Target, a GFA family protein from Xanthomonadales: MAAPRLQDAGLEAARLEGACHCGAVRVSIPAAAVGVVICHCGDCRRLHGNGFAMLVADRDAVAWSGDADRVRHRTSPGVQRSFCPHCGSRLAKEPDDAPKLLLSAGLFDDARDRGAIRHLHVESAPTWDAVPPASPAA

Starting binder, a nanobody: EVQLVESGGGLVQAGGSLRLFCAASGFTLSDYPSAWLRQAPGKRREWVALILPGGTTYYADSVKDRFTISRDNAKNTVSLQMNSLKPEDTAIYFCARTWAGIPELWGQGTQVTVSS

Folding the sequences together gives this model.
């Protein structure tokens, strides 16, 4: 028995507001419905220098604005990564046809209160990336 | 094992108050968002209230100013204070642990019935 999506529930008036370093690209997401993942795969490490921390949000709830000719780079089949062409800030991991979008957590100043962080592909983390012990399994 | 158990439901007259409790075992509630959802007969389950690990709360418009979600970290419980109850509030109320807006662990629910 599935619950309705939180973003459709009418609870959410508050949004998290994020921006790239230069401010040209801005993004808004529902504050209540986000989770944090850190992906340690080779693509994320090569692009970001370490694990890539992202906020997970429903794709159709993400609102972009500003001078956003986001540049996209396809890193693997089914996945593009986007960045600001003016300052280089990483913006999002964008899976094709997926209901979720993964936004760089660094775009948002006040995103820390989102619950336990999920780590992906920890087997690929290099020794300099001190991945903390996983949260206890549910 | 991880578990959520709701309690405090019952029959109450319209205009009355009721407090629901949700006890967690096997994990620390304050590490996750906690929510109350409800399901009335013949209706879809709906979100009622959400509390984040840091204490920020959100409410459905239909219950805002009447219901209060709170968490007691020492007792590892989350509760829902329901005031000014209406017949429309009649439902089974469920406590949930969530992640990214997704309920991943549920209690069995507690019935609230509001008579007119």
């Amino acid at each position: 028995m599935a619950a309705p999506r939180l973003q459709d529930a009418g609870l959410e008036a508050a949004r998290l507001e994020g921006a790239c370093h230069c401010g040209a690209v801005r993004v808004s997401i529902p504050a209540a419905a986000v989770g944090v993942v850190i992906c340690h795969c080779g693509d994320c490490r090569r692009l970001h220098g370490n694990g890539f921390a992202m906020l997970v949000a429903d794709r159709d709830a993400v609102a972009w604005s500003g001078d956003a000719d986001r540049v996209r780079h396809r890193t693997s089949p089914g996945v593009q990564r986007s960045f600001c062409p003016h300052c280089g800030s990483r913006l999002a991991k964008e899976p094709d046809d997926a209901p979720k979008l993964l936004l760089s957590a660094g775009l948002f100043d006040d995103a820390r209160d989102r619950g336990a962080i999920r780590h992906l592909h920890v087997e690929s983390a290099p020794t300099w990336d001190a991945v903390p012990p996983a949260s206890p399994a549910a | 094992e991880v578990q959520l158990v709701e309690s405090g439901g019952g029959l109450v007259q319209a205009g009355g108050s009721l407090r629901l409790f949700c006890a967690a075992s096997g994990f620390t509630l304050s590490d996750y968002p906690s929510a109350w959802l409800r399901q009335a007969p013949g209706k879809r389950r709906e979100w009622v209230a959400l509390i984040l690990p840091g204490g920020t709360t959100y409410y459905a418009d239909s219950v805002k100013d009447r219901f209060t979600i709170s968490r007691d970290n020492a007792k590892n419980t989350v509760s829902l204070q329901m005031n000014s109850l209406k017949p429309e509030d009649t439902a089974i109320y469920f406590c949930a642990r969530t992640w990214a807006g997704i309920p991943e662990l549920w209690g069995q629910g507690t019935q609230v019935t509001v008579s007119s």

The site spans the target's N-terminal stretch, an alanine-rich patch running from Ala31 to Val37, and the region around Asp113 and Arg118. All structures here are computed, so every effect on binding is a prediction rather than a measurement. Numbering is sequential along each chain, not by an antibody scheme. Swaps are always in the binder, and each variant is compared with the working design, the best so far.

## Variant 1

CDR2's Tyr58 lies against target Leu11, Ala14, Ala31 and Ala32. In CDR3, Ala100 and Gly101 only graze the target near Ala33. Is Y58E/A100L/G101F likely to make the binder stickier?

No, it is predicted to be less sticky. No reliable binding arrangement emerges. A charge facing a nonpolar patch, added bulk in CDR3, or both could be responsible.

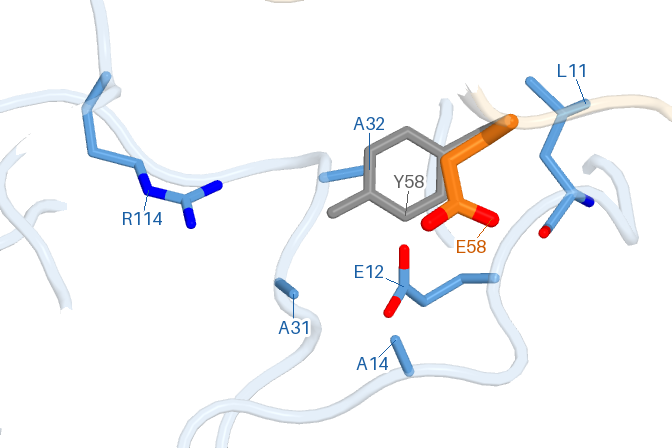
Y58E, overlaid on the earlier pose, near target Leu11, Ala14, Ala31 and Ala32, with the old side chain gray, the new one orange and target residues blue. These views use one predicted model apiece and draw its polar contacts as dashes; the text follows the consensus of the predictions, so the two can differ.

## Variant 2

CDR2's Leu52 brushes target Asp113 and Arg114, while Ala100 skims target Ala33 to Gly35. Is L52K/A100M an upgrade or a downgrade for binding?

A predicted downgrade, again with an uncertain pose. Both variants that enlarge Ala100 lose ground, hinting at limited room, though neither tests it alone.

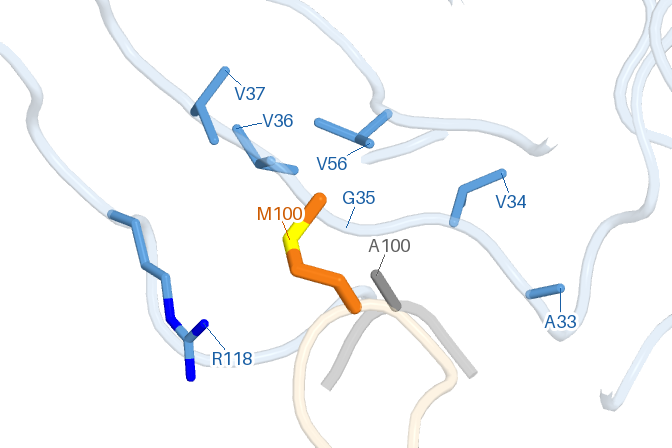
A100M, overlaid on the earlier pose, beside target Ala33 to Val37.

## Variant 3

CDR2's Gly54 makes a backbone hydrogen bond to target Asp113, and CDR3's Thr98 has no lasting contact. How does G54S/T98V change binding?

It boosts predicted binding and becomes the working design. Ser54 keeps the backbone bond and adds another to Asp113, as suits a hydroxyl beside a carboxylate. Val98 makes no lasting contact here, but its share of the gain cannot be separated out.

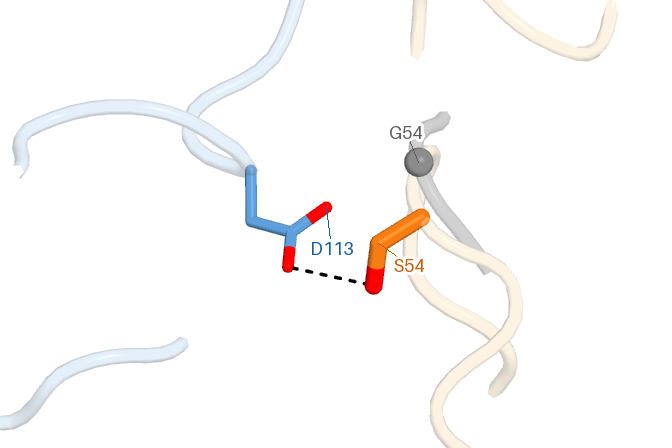
G54S beside target Asp113.

## Variant 4

Tyr58 now rests on target Leu11 and Glu12, while CDR3's Pro103 has no steady partner. Is Y58F/P103M likely to hurt the interaction?

No, it is expected to help, and both swaps carry forward. The pose shifts, placing Phe58 against target Ala14 and Ala31 and Met103 against target Pro4, while binder Trp47 loses its hold on Pro4 and Leu6. Both new side chains plausibly suit these nonpolar surfaces.

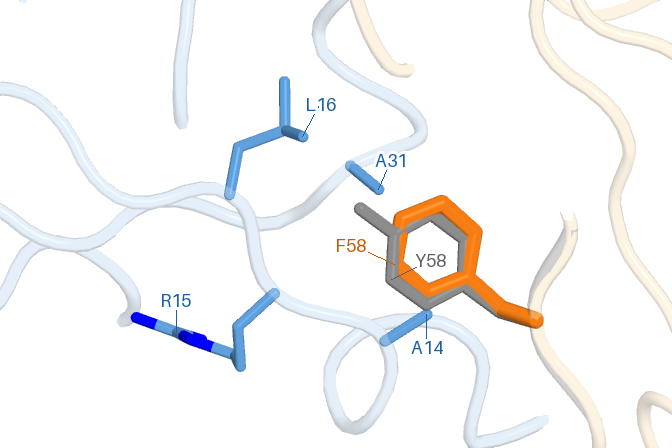
Y58F, with the old binder overlaid on the new pose, near target Ala14, Leu16 and Ala31.

## Variant 5

In CDR1, Pro33 touches target Val34 and Ser34 has no steady contact. CDR2's Thr56 hydrogen-bonds to target Asp110. Is P33V/S34T/T56R an upgrade?

Yes, a predicted upgrade, and the new working design. Arg56 forms a salt bridge with Asp110, the likeliest contributor, since Val33 merely keeps proline's contact and Thr34 gains none. Binder Phe58 also reaches target Leu16, and Met103 reaches target Leu11.

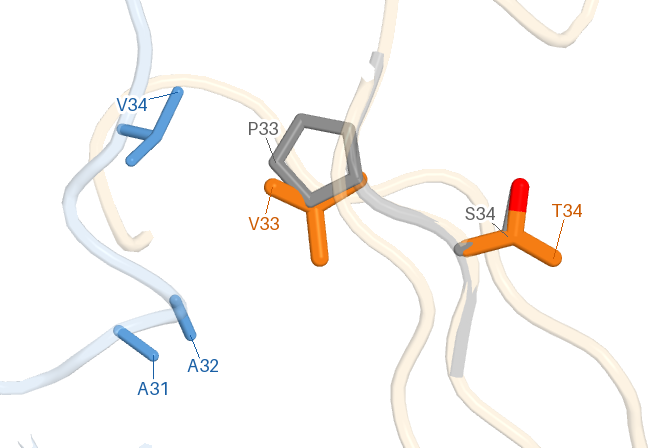
P33V/S34T near target Ala31, Ala32 and Val34.

## Variant 6

Binder Val33 meets target Val34, Val98 meets target Ala32, and Met103 meets target Pro4 and Leu11. Does V33P/V98I/M103F send binding up, down or flat?

About flat, by prediction, so the working design stays. Pro33 and Ile98 keep the same partners, while Phe103 spreads onto target Arg5, Leu6 and Ala9. Losses elsewhere, including Phe58's contact with target Leu16, may offset that extra coverage.

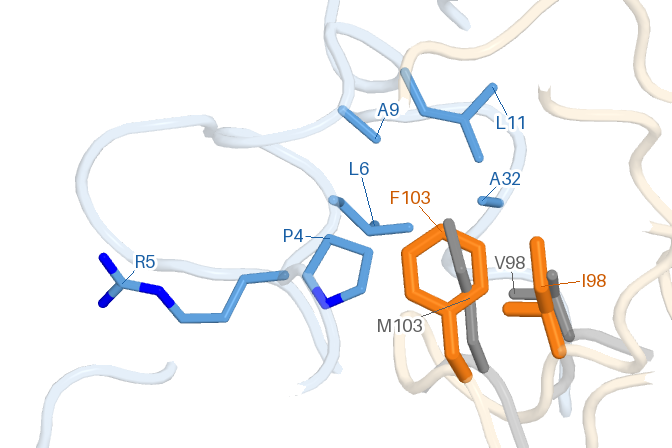
V98I/M103F among target Pro4, Leu6, Ala9, Leu11 and Ala32.

## Variant 7

Binder Arg56 pairs with target Asp110, and Phe58 covers target Ala14, Leu16 and Ala31. Is R56Y/F58V likely to make the binder stickier?

No, it is predicted to be far less sticky. Tyr56 loses the salt bridge and only grazes target Arg15, while Val58 retains just Ala14. Losing a charge pair and a broad nonpolar contact together probably explains the drop.

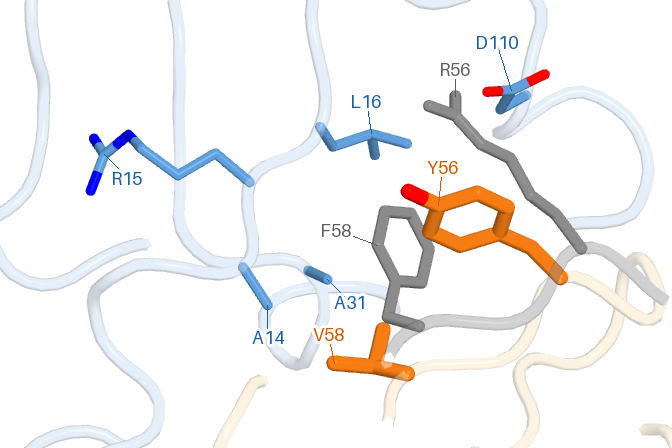
R56Y/F58V near target Ala14, Arg15, Leu16, Ala31 and Asp110.

## Variant 8

Phe58 sits on that same patch, and Gly101 shares a backbone hydrogen bond with target Ala32. Is F58Y/G101Q an upgrade or a downgrade?

A large predicted downgrade. Tyr58 bonds to the target's Arg15 backbone but loses Leu16. Gln101 keeps the Ala32 bond and reaches target Pro30, Ala33 and the Asp58 backbone. Meanwhile binder Leu52 loses target Leu16 and Ala31, so the new polar contacts may come at the expense of nonpolar fit.

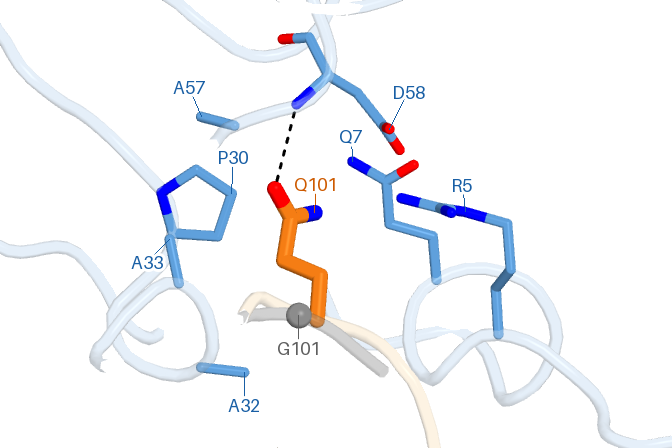
G101Q near target Pro30, Ala32, Ala33 and Asp58.

## Variant 9

CDR1's Tyr32 leans on target Ala116, and Leu52 nestles among target Leu16, Ala31 and Val34. What does Y32V/L52P do to binding?

It erodes predicted binding. The binder takes a different pose, with Val32 lacking a steady contact and Pro52 against target Asp113. Both replacements may be too short for the original contacts, and proline may also distort CDR2.

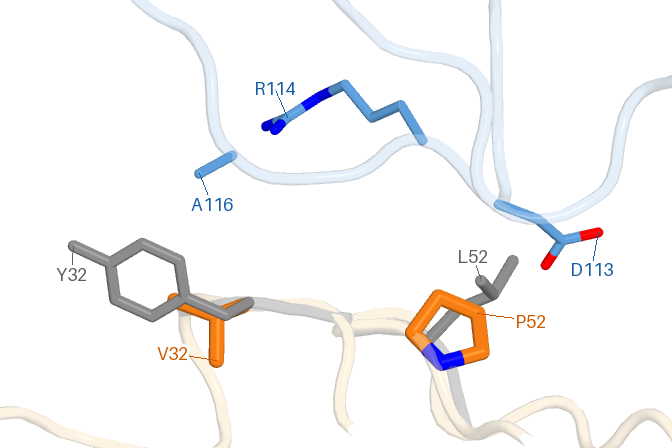
Y32V/L52P, with the old binder overlaid on the new pose, near target Asp113, Arg114 and Ala116.

## Variant 10

CDR1's Asp31 touches target Gly115 and Ala116, bonding backbone to backbone with the latter. Leu52 occupies its nonpolar niche. Would D31L/L52F hurt the interaction?

Yes, it is expected to hurt badly, and no dependable pose is found. Phenylalanine may overfill leucine's niche, or position 31 may need its polar side chain.

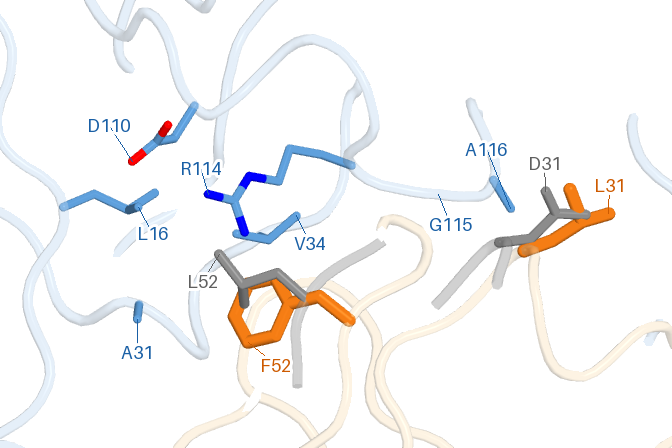
D31L/L52F near target Leu16, Ala31, Val34, Gly115 and Ala116.

## Variant 11

Binder Tyr32 contacts target Ala116, CDR2's Leu50 contacts target Leu11, and Ser54 rests against target Asp113. Is Y32S/L50I/S54G an upgrade?

No, a predicted downgrade. Ser32 loses Ala116, Ile50 trades Leu11 for target Ala31, and Gly54 scarcely reaches Asp113. The smaller residues at 32 and 54 probably leave gaps, though isoleucine's different branching could also matter.

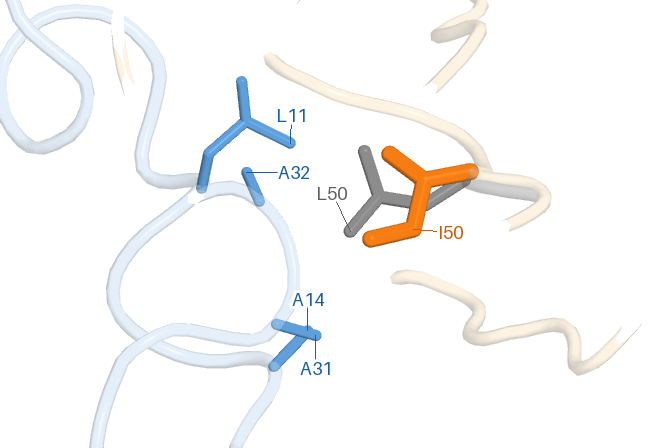
L50I among target Leu11, Ala14, Ala31 and Ala32.

## Variant 12

Binder Asp31 and Gly101 form backbone bonds with target Ala116 and Ala32, respectively. Does D31E/G101D move binding up, down or flat?

Sharply down, in the model. Both bonds survive, but Glu31 loses target Gly115. Asp101 adds hydrogen bonds to target Leu6 and Gln7, yet sits near the like charge of target Asp58. Repulsion and crowding may outweigh the added bonds.

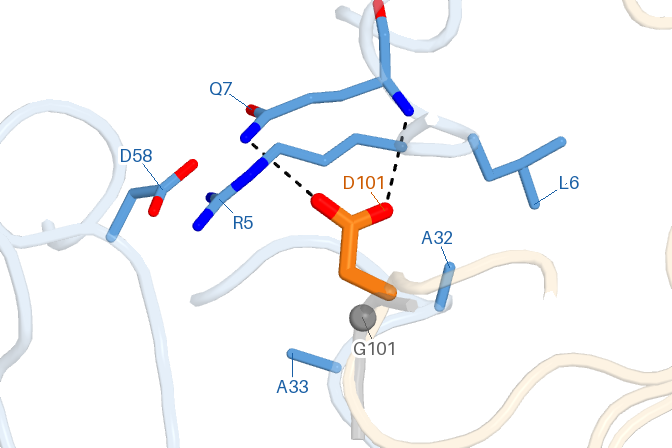
G101D near target Leu6, Gln7, Ala32 and Asp58.

## Variant 13

Binder Asp31, Tyr32 and Ser54 line the target loop holding Asp113, Gly115 and Ala116. Is D31E/Y32S/S54A likely to make the binder stickier?

No, it is predicted to be less sticky. Glu31 holds Ala116 but not Gly115, and neither Ser32 nor Ala54 keeps a steady contact. The grip on this loop appears to loosen. The drop is milder than with D31E/G101D, which suggests Asp101 adds to that larger loss.

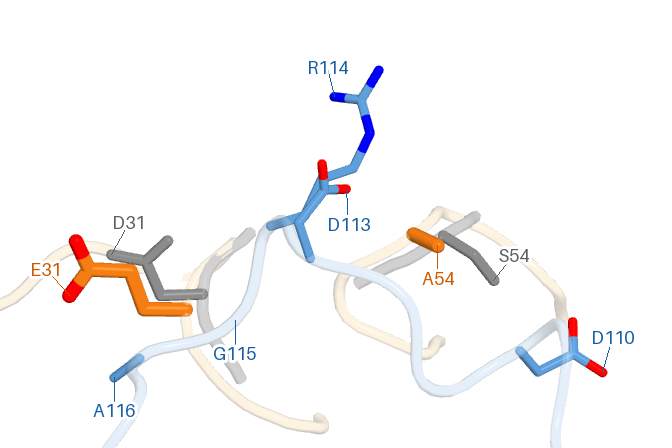
D31E/S54A along target Asp113 to Ala116.

## Variant 14

Binder Asp31 and Tyr32 both touch target Ala116. Is D31N/Y32E an upgrade or a downgrade for binding?

A steep predicted downgrade. Glu32 gains a salt bridge to target Arg118 and a hydrogen bond to target Ser135. However, Asn31 loses the backbone bond to Ala116, and binder Ala100 loses its own to target Val34. The new charge pair apparently cannot replace that close fit.

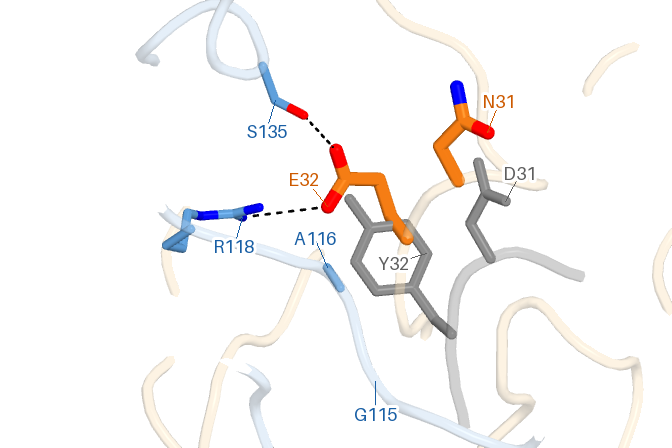
D31N/Y32E near target Gly115, Ala116, Arg118 and Ser135.

## Variant 15

In CDR3, Arg97 sits near the like-charged target Arg118, while Glu104 forms a salt bridge with it. How does R97Y/E104A change binding?

It weakens predicted binding. Tyr97 only brushes target Ala138, and Ala104 has no steady partner. Any relief from repulsion seems too small to pay for the lost salt bridge.

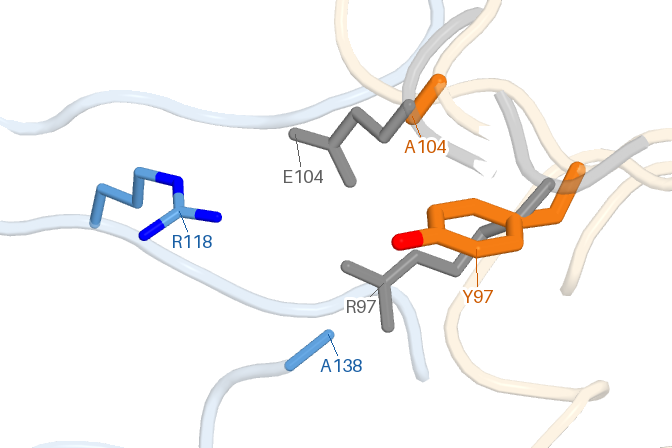
R97Y/E104A near target Arg118 and Ala138.

## Variant 16

Binder Val33 touches target Val34, and Gly101 bonds to the target's Ala32 backbone. Is V33G/G101S likely to hurt the interaction?

No, predicted binding stays about the same, and the working design is unchanged. Gly33 nearly loses Val34, while Ser101 keeps the Ala32 bond and adds one to the target's Val56 backbone. Serine seems small enough to fit, although binder Leu52 and Phe58 both lose target Leu16.

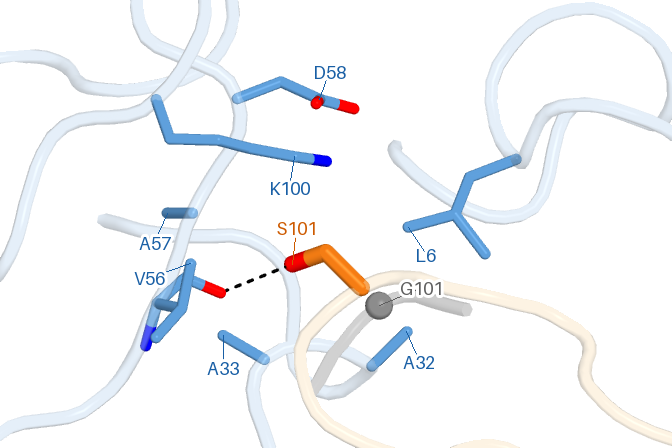
G101S near target Ala32, Ala33, Val56 and Asp58.

## The resulting design

The best design is variant 5, which carries P33V/S34T/G54S/T56R/Y58F/T98V/P103M. It is predicted to bind far better than the start, with a confidently modelled interface.

Its sequence: EVQLVESGGGLVQAGGSLRLFCAASGFTLSDYVTAWLRQAPGKRREWVALILPSGRTFYADSVKDRFTISRDNAKNTVSLQMNSLKPEDTAIYFCARVWAGIMELWGQGTQVTVSS

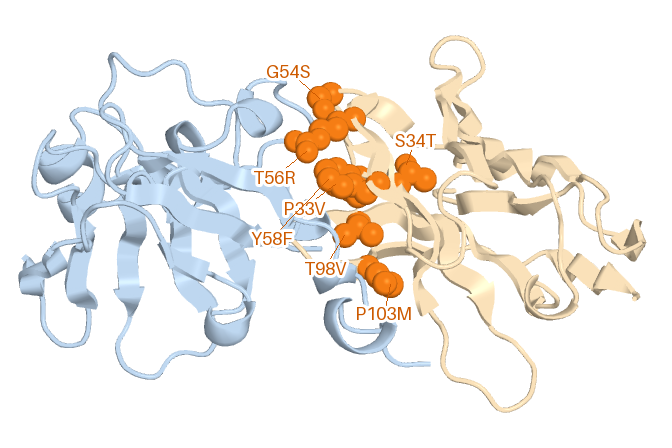
The whole final complex, with the target pale blue, the binder pale orange and side chains that differ from the start as orange spheres.

## What this target wants

The predictions favor nonpolar side chains of matching size over the target's Leu11, Ala14, Leu16, Ala31 and Val34, supplied by binder Trp47, Leu50, Leu52 and Phe58. Position 103 takes methionine or phenylalanine against target Pro4 and Leu11. Binder Trp99, never swapped, covers target Gly35, Val37 and Arg118.

Around that core, they favor binder Arg56 opposite target Asp110, Glu104 opposite target Arg118, Ser54 beside target Asp113, and Asp31 and Tyr32 against target Ala116. Binder positions 100 and 101 bond to the target's backbone and appear best kept small, while position 33 is tolerant.

Since swaps always come in groups, individual credit remains an inference. Still, the predictions argue against bulk at 100 or 101, an acid near target Asp58, replacing Leu52, shrinking Tyr32, and trading snug packing or established salt bridges for new polar contacts.